Side-chain recognition between a minibinder and a family 19 glycoside hydrolase

One loop arginine of the target, the catalytic domain of a bacterial family 19 glycoside hydrolase, meets its 69-residue minibinder in three ways: a salt bridge, a backbone hydrogen bond and packing against a phenyl ring. All structures and effects described here come from computation, not from experiment.

Target: MQLKQSLIKDIMPHASVDNIRYYLSALNSVLPEYEITTPLRVAHFLAQIGHESGSLKYKQENLNYSAVALRTVFGKYFDDETIAADYARKPELIANRVYADRMGNGDEASGDGWRYRGRGLIQLTGKSNYQRCSEAIGQDLLSHPELLCSEPDVAVRSACFYWQSRKLNRLADQDELVAITRKINGGIHGLEDRAAFLNRAKQFMSIDQGV

Starting binder: MSSYFASAFSEEELKEMFKEAYKRVKKLYKKYKKNGNSLSPELIELLQQIIRFFGPGNPYSKELKKLIQ

Modelled complex:
């Protein structure tokens, strides 16, 4: 099925025209490769991506935390006012500390936390996850992690790989929004928002909505 | 924009982080409210950063917003 800018805008009314144009060609070329081709599969895919990307707005995580925010959110890493003040408003230093020794990252001194910070439509995070995605899509994301932000094909392909690896097409065929949501984030967080995207997708794609 | 991915922090870790954030926000809000002020720019920014971390549709973010209403 061929997606048009107007359809994406109808599904994601808060998405900017520029962001829709940025991804549109990639969506049309990549989704068929992952068999995301029926209206119902596309509707479910776009609903989840719309939620996860803030209606296609966010390309990478914002790590510009104030000292108070570091103490509040990341208190176990910043249990002292002096440490929090030293790191405040320094995204690279913050990322390296809070993501150290996670997801295949090295220690704080390695720089891996910043290097493999959340990027793309699904906020791919961590060295091991970058490596697994890199192998699956045939792009060297370990050497060039920025491709997830600079290349819409790479961003869309990483999202489609994640979708495929979780076998979400089958759940989409069964219209299983709750089950898909659980596989994506381990729970039902944001289910109301994901449902709103899905309902708009079904409406504007003329998908029969059961009682 | 959601940092809430299964790959970054476990559900148990996020629950602990929320518990500490909730306690700290409640304490800060009580302090600012006692000074007879509406929400300070500092508290507003803090909430925006916390909501950015947990995600705006996340139940934790919704609970934090309730503290200041």

The arginine is target R102, which lies by binder helix 1 and the start of helix 2. Binder helices 2 and 3 cover a largely nonpolar stretch of the target, from V68 to F74. Mutations are always in the binder, and each mutant is compared with the reference, the best design so far.

The first mutant combines E11M and L28F in helix 2 with F53L in helix 3. E11 and L28 only graze the target, while F53 rests on target V73 and F74. Predicted binding is much weaker. All three new residues find packing partners, L53 retaining both of the ring's, but binder R24 loses its hydrogen bond to target T72. The contacts do not single out a cause.

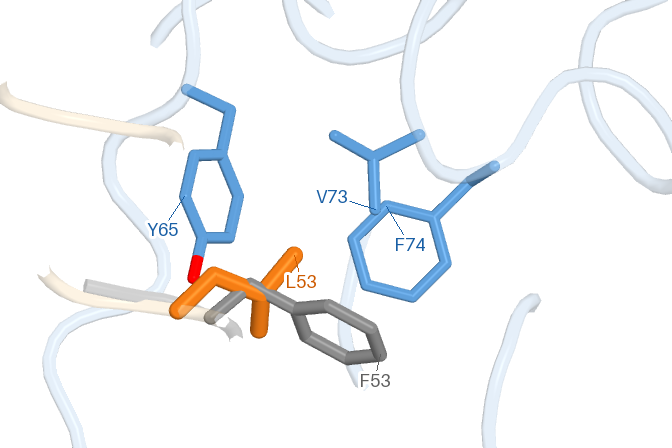
F53L beside target Y65, V73 and F74, with the old side chain gray, the new one orange and target residues blue. Dashes in these pictures mark polar contacts in a single prediction; the description keeps to bonds found in a majority of the models.

S7K and A8M alter helix 1, where S7 makes little contact and A8 touches target R102 and M103. They come with Q49M, replacing a helix 3 glutamine that hydrogen-bonds to target N64 and S66. This mutant ranks higher and becomes the reference. In a shifted pose, K7 forms a salt bridge with target E52 and a hydrogen bond to the I184 backbone. M8 extends to target Y99 and T125, and M49 lies on Y65 and V73. Charge pairing and added nonpolar burial probably contribute, though their shares cannot be separated.

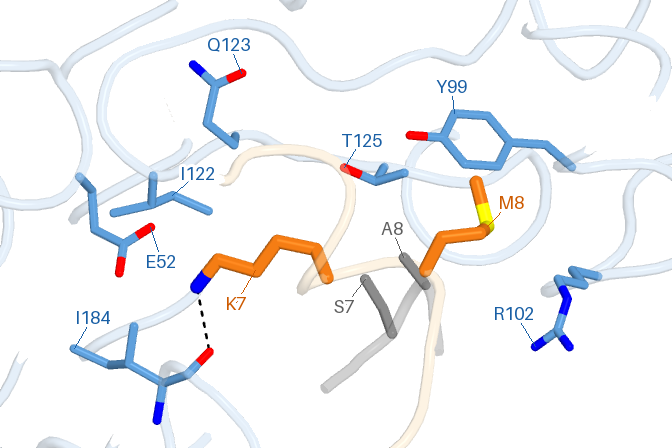
A8M and S7K with target E52, Y99, R102, T125 and I184.

Next, F5Y accompanies F53G. In this pose F5, in helix 1, contacts target E61, Y65, F74 and Y99, and F53 lies against target H189. Computed binding goes down. Y5 holds only F74 and Y99, and G53 scarcely reaches H189. A hydroxyl may be awkward among these rings, or glycine may loosen helix 3.

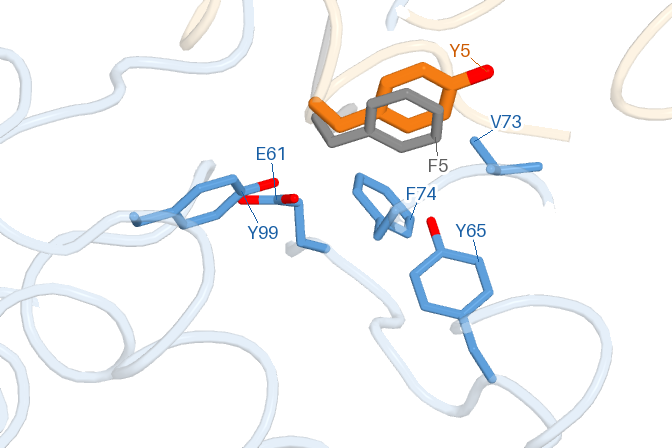
F5Y among target E61, Y65, V73, F74 and Y99.

A21L enlarges a helix 2 alanine set against target T72 and V73. It is joined by L43Q, at a position with no stable contact, and E45M, which replaces a salt-bridge partner of target R89. The modelled interface deteriorates sharply. L21 gains no new partner, and M45 has none. The lost ion pair and crowding at position 21 are both plausible causes.

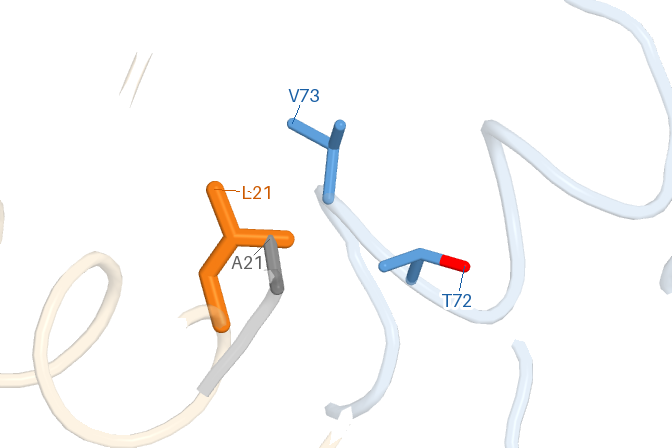
A21L against target T72 and V73.

F9Y and L46I are chemically modest mutations. F9, in the loop after helix 1, nestles among target F74, Y77, V98, Y99 and R102, while L46 in helix 3 covers V68, A69 and T72. The pair is computed to be unfavorable. I46 keeps the same partners, but Y9 hydrogen-bonds to the target V98 backbone and leaves F74 and Y99. The pose shifts and K7 loses its salt bridge, suggesting that accommodating the hydroxyl costs contacts elsewhere.

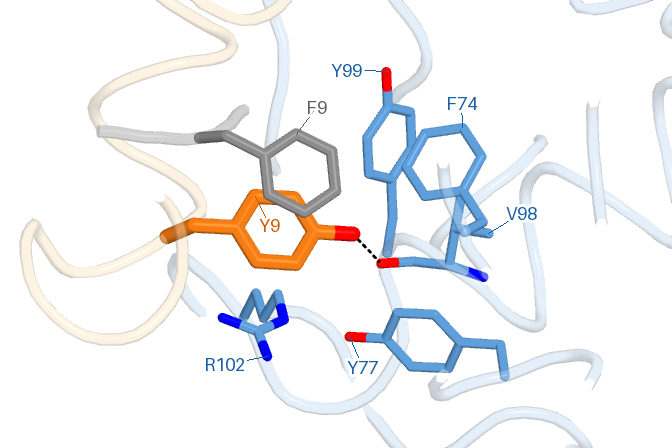
F9Y with target F74, Y77, V98, Y99 and R102.

E45V and L46F change adjacent residues, the partner of target R89 and the leucine on V68, A69 and T72. The mutant ranks far lower. V45 makes no lasting contact, and F46 trades V68 and T72 for target Y65 and V73, while binder F18 and A21 lose V73. Since binder E42 takes over the bridge to R89, displacement of neighbors by the ring may matter as much as the missing charge.

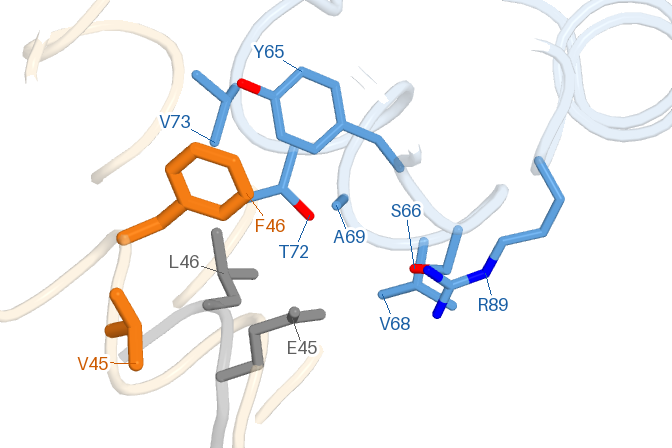
L46F and E45V with target Y65, V68, A69, T72, V73 and R89.

In the L14G, E42Y and M49K mutant, the original leucine only brushes target H189, the glutamate lies on S66, and the methionine covers Y65 and V73. Computed binding falls steeply. Y42 reaches target V68, but G14 and K49 hold nothing. A charged amine is probably a poor substitute for methionine on this nonpolar patch, and glycine may destabilize helix 2.

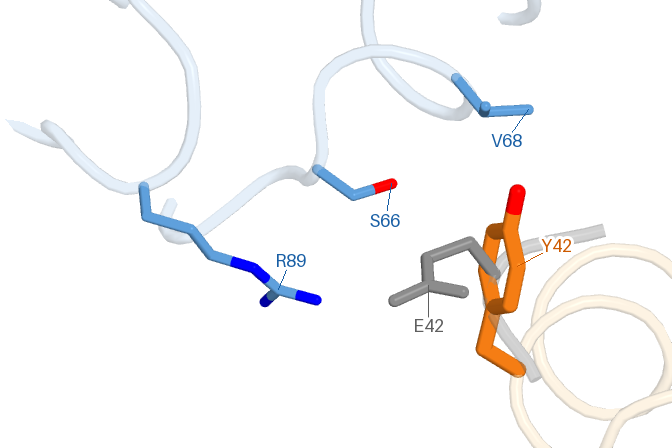
E42Y near target S66, V68 and R89.

F9M replaces the ring lodged by target Y99 and R102, alongside E11A, at a contact with target G187, and L28A, at the edge of the interface. Predicted binding is far weaker. A11 makes a backbone hydrogen bond to target H189, but M9 retains only F74, and the pose moves, breaking the K7 salt bridge. A flexible chain apparently cannot fill this site as a flat ring does.

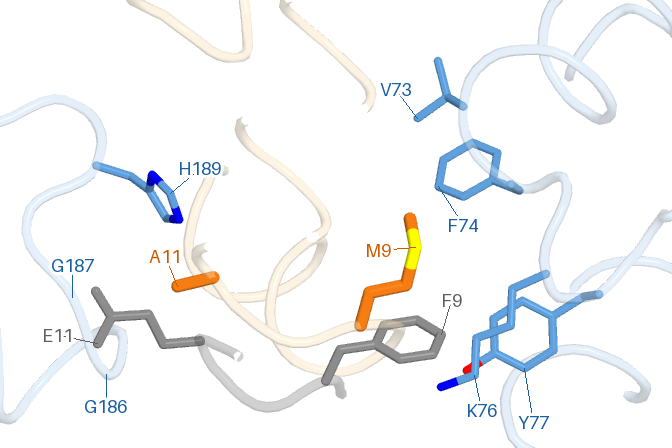
F9M and E11A with target V73, F74, Y77, G187 and H189.

K7I exchanges the lysine that engages target E52 and I184, and G55N alters a loop glycine with no regular partner. The combination is computed to be strongly unfavorable. I7 merely packs against target T125, and N55 hardly reaches the target. The likeliest reason is that isoleucine can supply neither the charge nor the side-chain hydrogen bond.

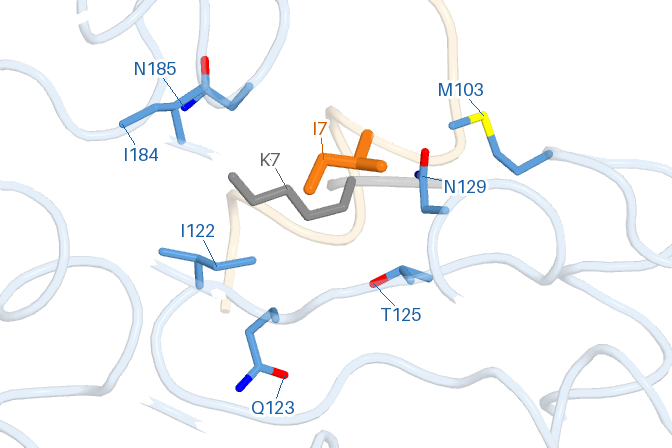
K7I among target M103, Q123, T125, I184 and N185.

E13Q and F18L in helix 2 are combined with E45V. E13 and E45 pair with target R102 and R89, respectively, and F18 touches V73. The modelled interface deteriorates greatly. Q13 keeps a hydrogen bond to R102, while L18 and V45 lose contact. Giving up two ion pairs and a nonpolar contact together probably explains the drop.

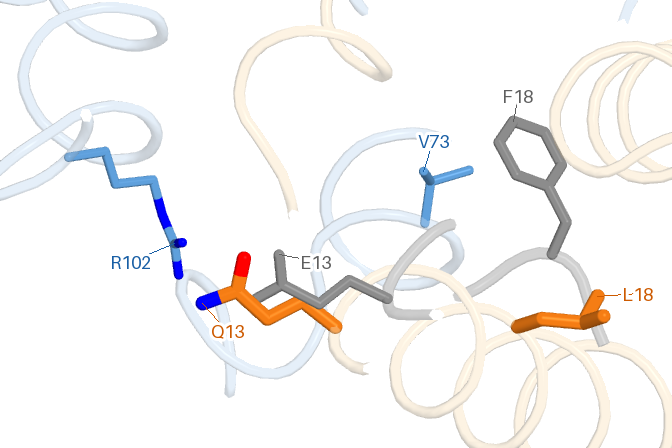
E13Q and F18L with target V73 and R102.

S3A changes a helix 1 serine just within reach of target H189, and E42Q neutralizes the glutamate on target S66. The mutant ranks lower. A3 makes only glancing contact, Q42 makes none, and binder Y4 slips off target Q60 and E61. Negative charge at position 42 may be useful because target R89 is nearby.

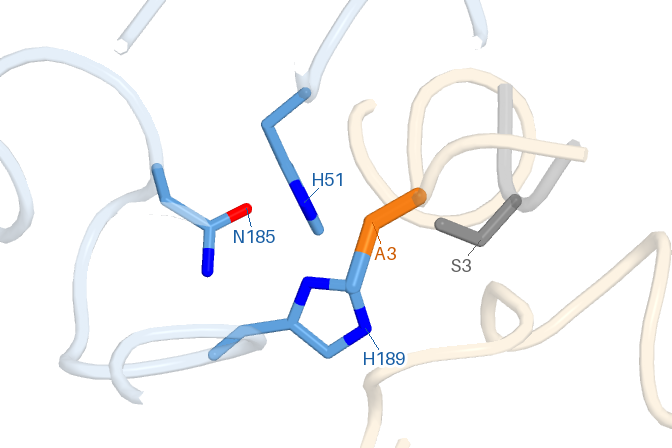
S3A near target H51, N185 and H189.

F5L and E42D shrink the residue touching target E61, Y65, F74 and Y99 and the acid resting on S66. Predicted binding is stronger, and this mutant becomes the reference. L5 retains only F74, whereas D42 keeps S66 and adds a salt bridge to target R89. The shorter acid may place its charge better, although the two mutations are not tested apart.

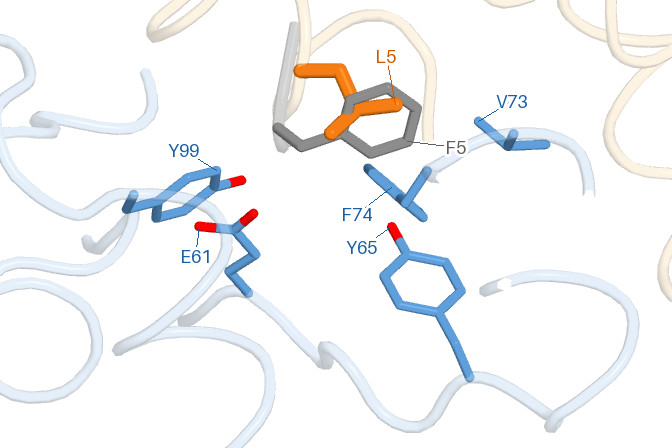
F5L among target E61, Y65, V73, F74 and Y99.

E11Q, E20N and F54Y follow. E11 now skims target G186 and G187, and the other two have no consistent partner. Computed binding is essentially unchanged, so the reference stands. Q11 hydrogen-bonds to the target N185 backbone, perhaps at a spot too exposed for the bond to outcompete water.

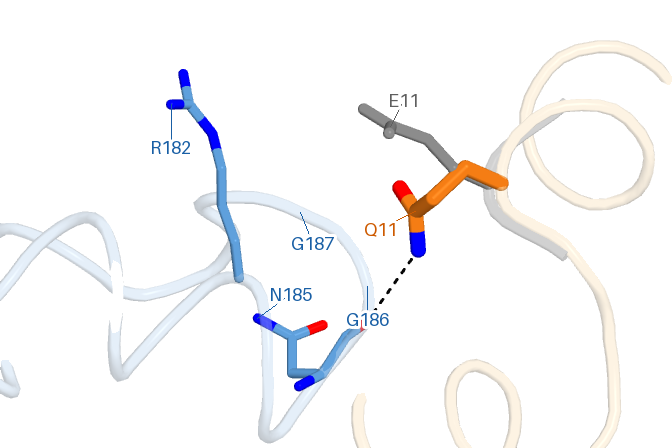
E11Q near target R182, N185, G186 and G187.

M1N replaces the terminal residue lying on target Y65, and A6S a helix 1 alanine barely in contact with N185. The mutant ranks about level with the reference. S6 gains a hydrogen bond to target Y99 as N1 leaves Y65. The effects may be small or may cancel.

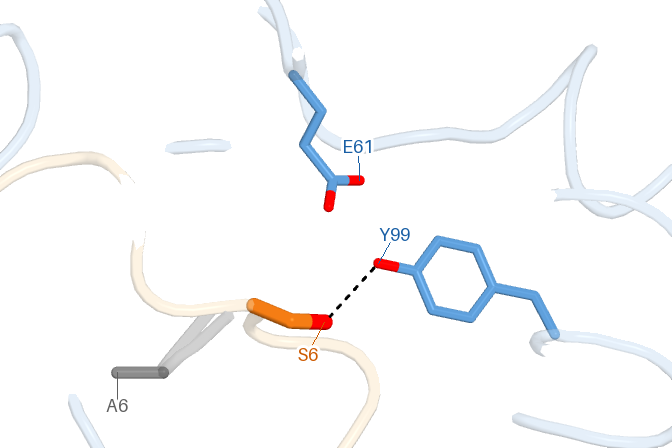
A6S with target E61 and Y99, the old binder superimposed on the new pose.

E20N returns with A21G, which strips the methyl group facing target T72 and V73. The modelled interface neither improves nor deteriorates appreciably. G21 hardly touches either residue, but binder I50 now meets V73. Position 21 seems to tolerate less bulk, possibly because a neighbor compensates.

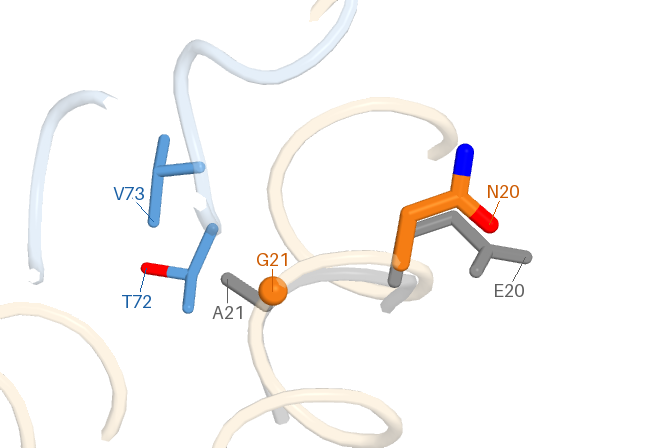
A21G and E20N near target T72 and V73.

E11Q, at the fringe by target G186 and G187, is next paired with E12D, which has no settled contact. Predicted binding stays much the same. Q11 again bonds to the target N185 backbone, reinforcing the inference that this bond adds little and that the charge at position 11 is dispensable.

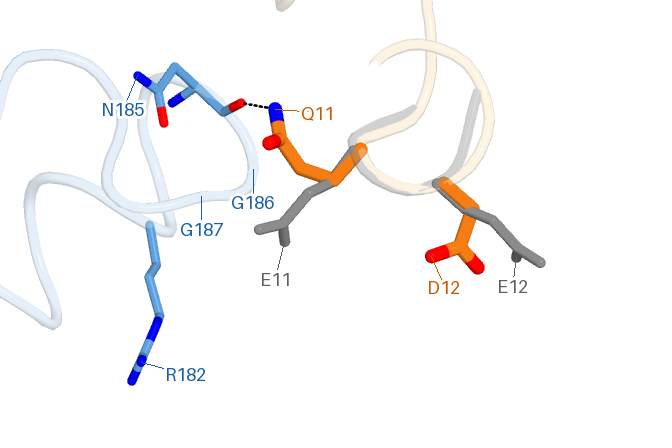
E11Q and E12D near target R182, N185, G186 and G187.

A6S, at the alanine near target N185, is combined with Y60K, at a helix 4 position without steady contact. The mutations are computed to be roughly neutral. S6 once more finds target Y99, while K60 finds no partner and binder L5 loses F74. The new hydrogen bond may only repay the cost of shedding water.

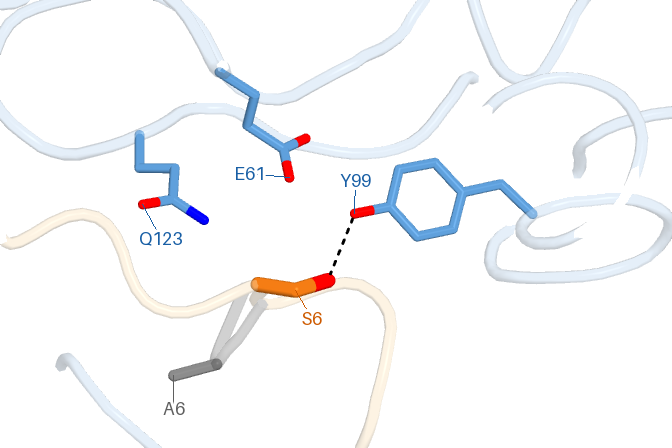
A6S with target E61, Y99 and Q123, the old binder superimposed on the new pose.

E16V and M17V in helix 2 accompany F53A. M17 spans target V73 and F74, E16 has no stable partner, and F53 now only grazes target H189. Computed binding goes down sharply. V17 reaches V73 alone, and binder K7 and M8 lose their hydrogen bond to I184 and packing on R102, respectively. Shorter reach, two valines in a helix, or a lost ring within the binder could each contribute.

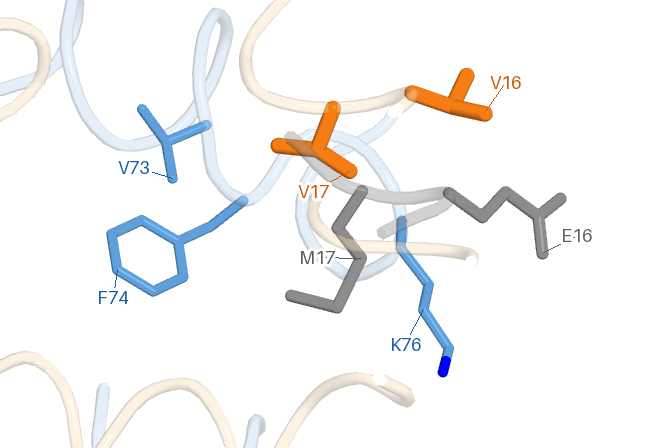
M17V and E16V with target V73, F74 and K76.

The best design overall carries F5L, S7K, A8M, E42D and Q49M. It ranks higher than the starting binder, and its interface is predicted with confidence.

Final binder: MSSYLAKMFSEEELKEMFKEAYKRVKKLYKKYKKNGNSLSPDLIELLQMIIRFFGPGNPYSKELKKLIQ

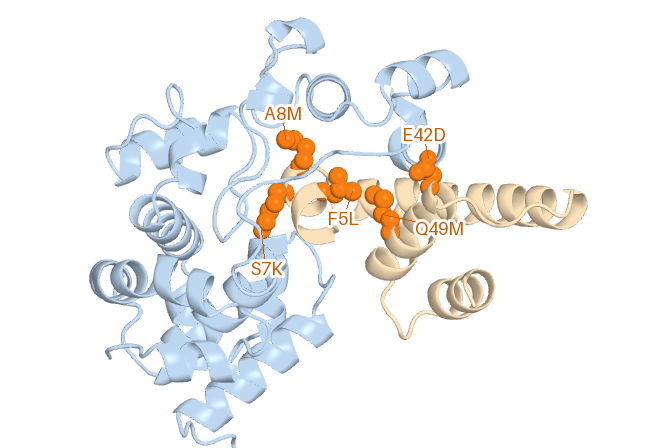
The final complex, with the target pale blue, the binder pale orange and side chains differing from the start as orange spheres.

Although every mutant changes several residues at once, the predictions favor a consistent pattern of nonpolar packing flanked by ion pairs. Binder position 7 suits a lysine for target E52 and the I184 backbone, position 13 an acid for R102, and positions 42 and 45 aspartate and glutamate for R89. Methionine at 8 and phenylalanine at 9 fit the surface around target Y99 and R102. The target patch from Y65 to F74 is best served by binder L5, M17, F18, L46 and M49, with a small residue at 21.

The predictions disfavor mutants that remove those charges, replace F9, shorten M17, put lysine at 49 or add bulk at 21 or 46. Those replacing F53 also rank lower, despite its slight final contact. Extra hydrogen bonds from positions 6 and 11 bring no evident computed gain.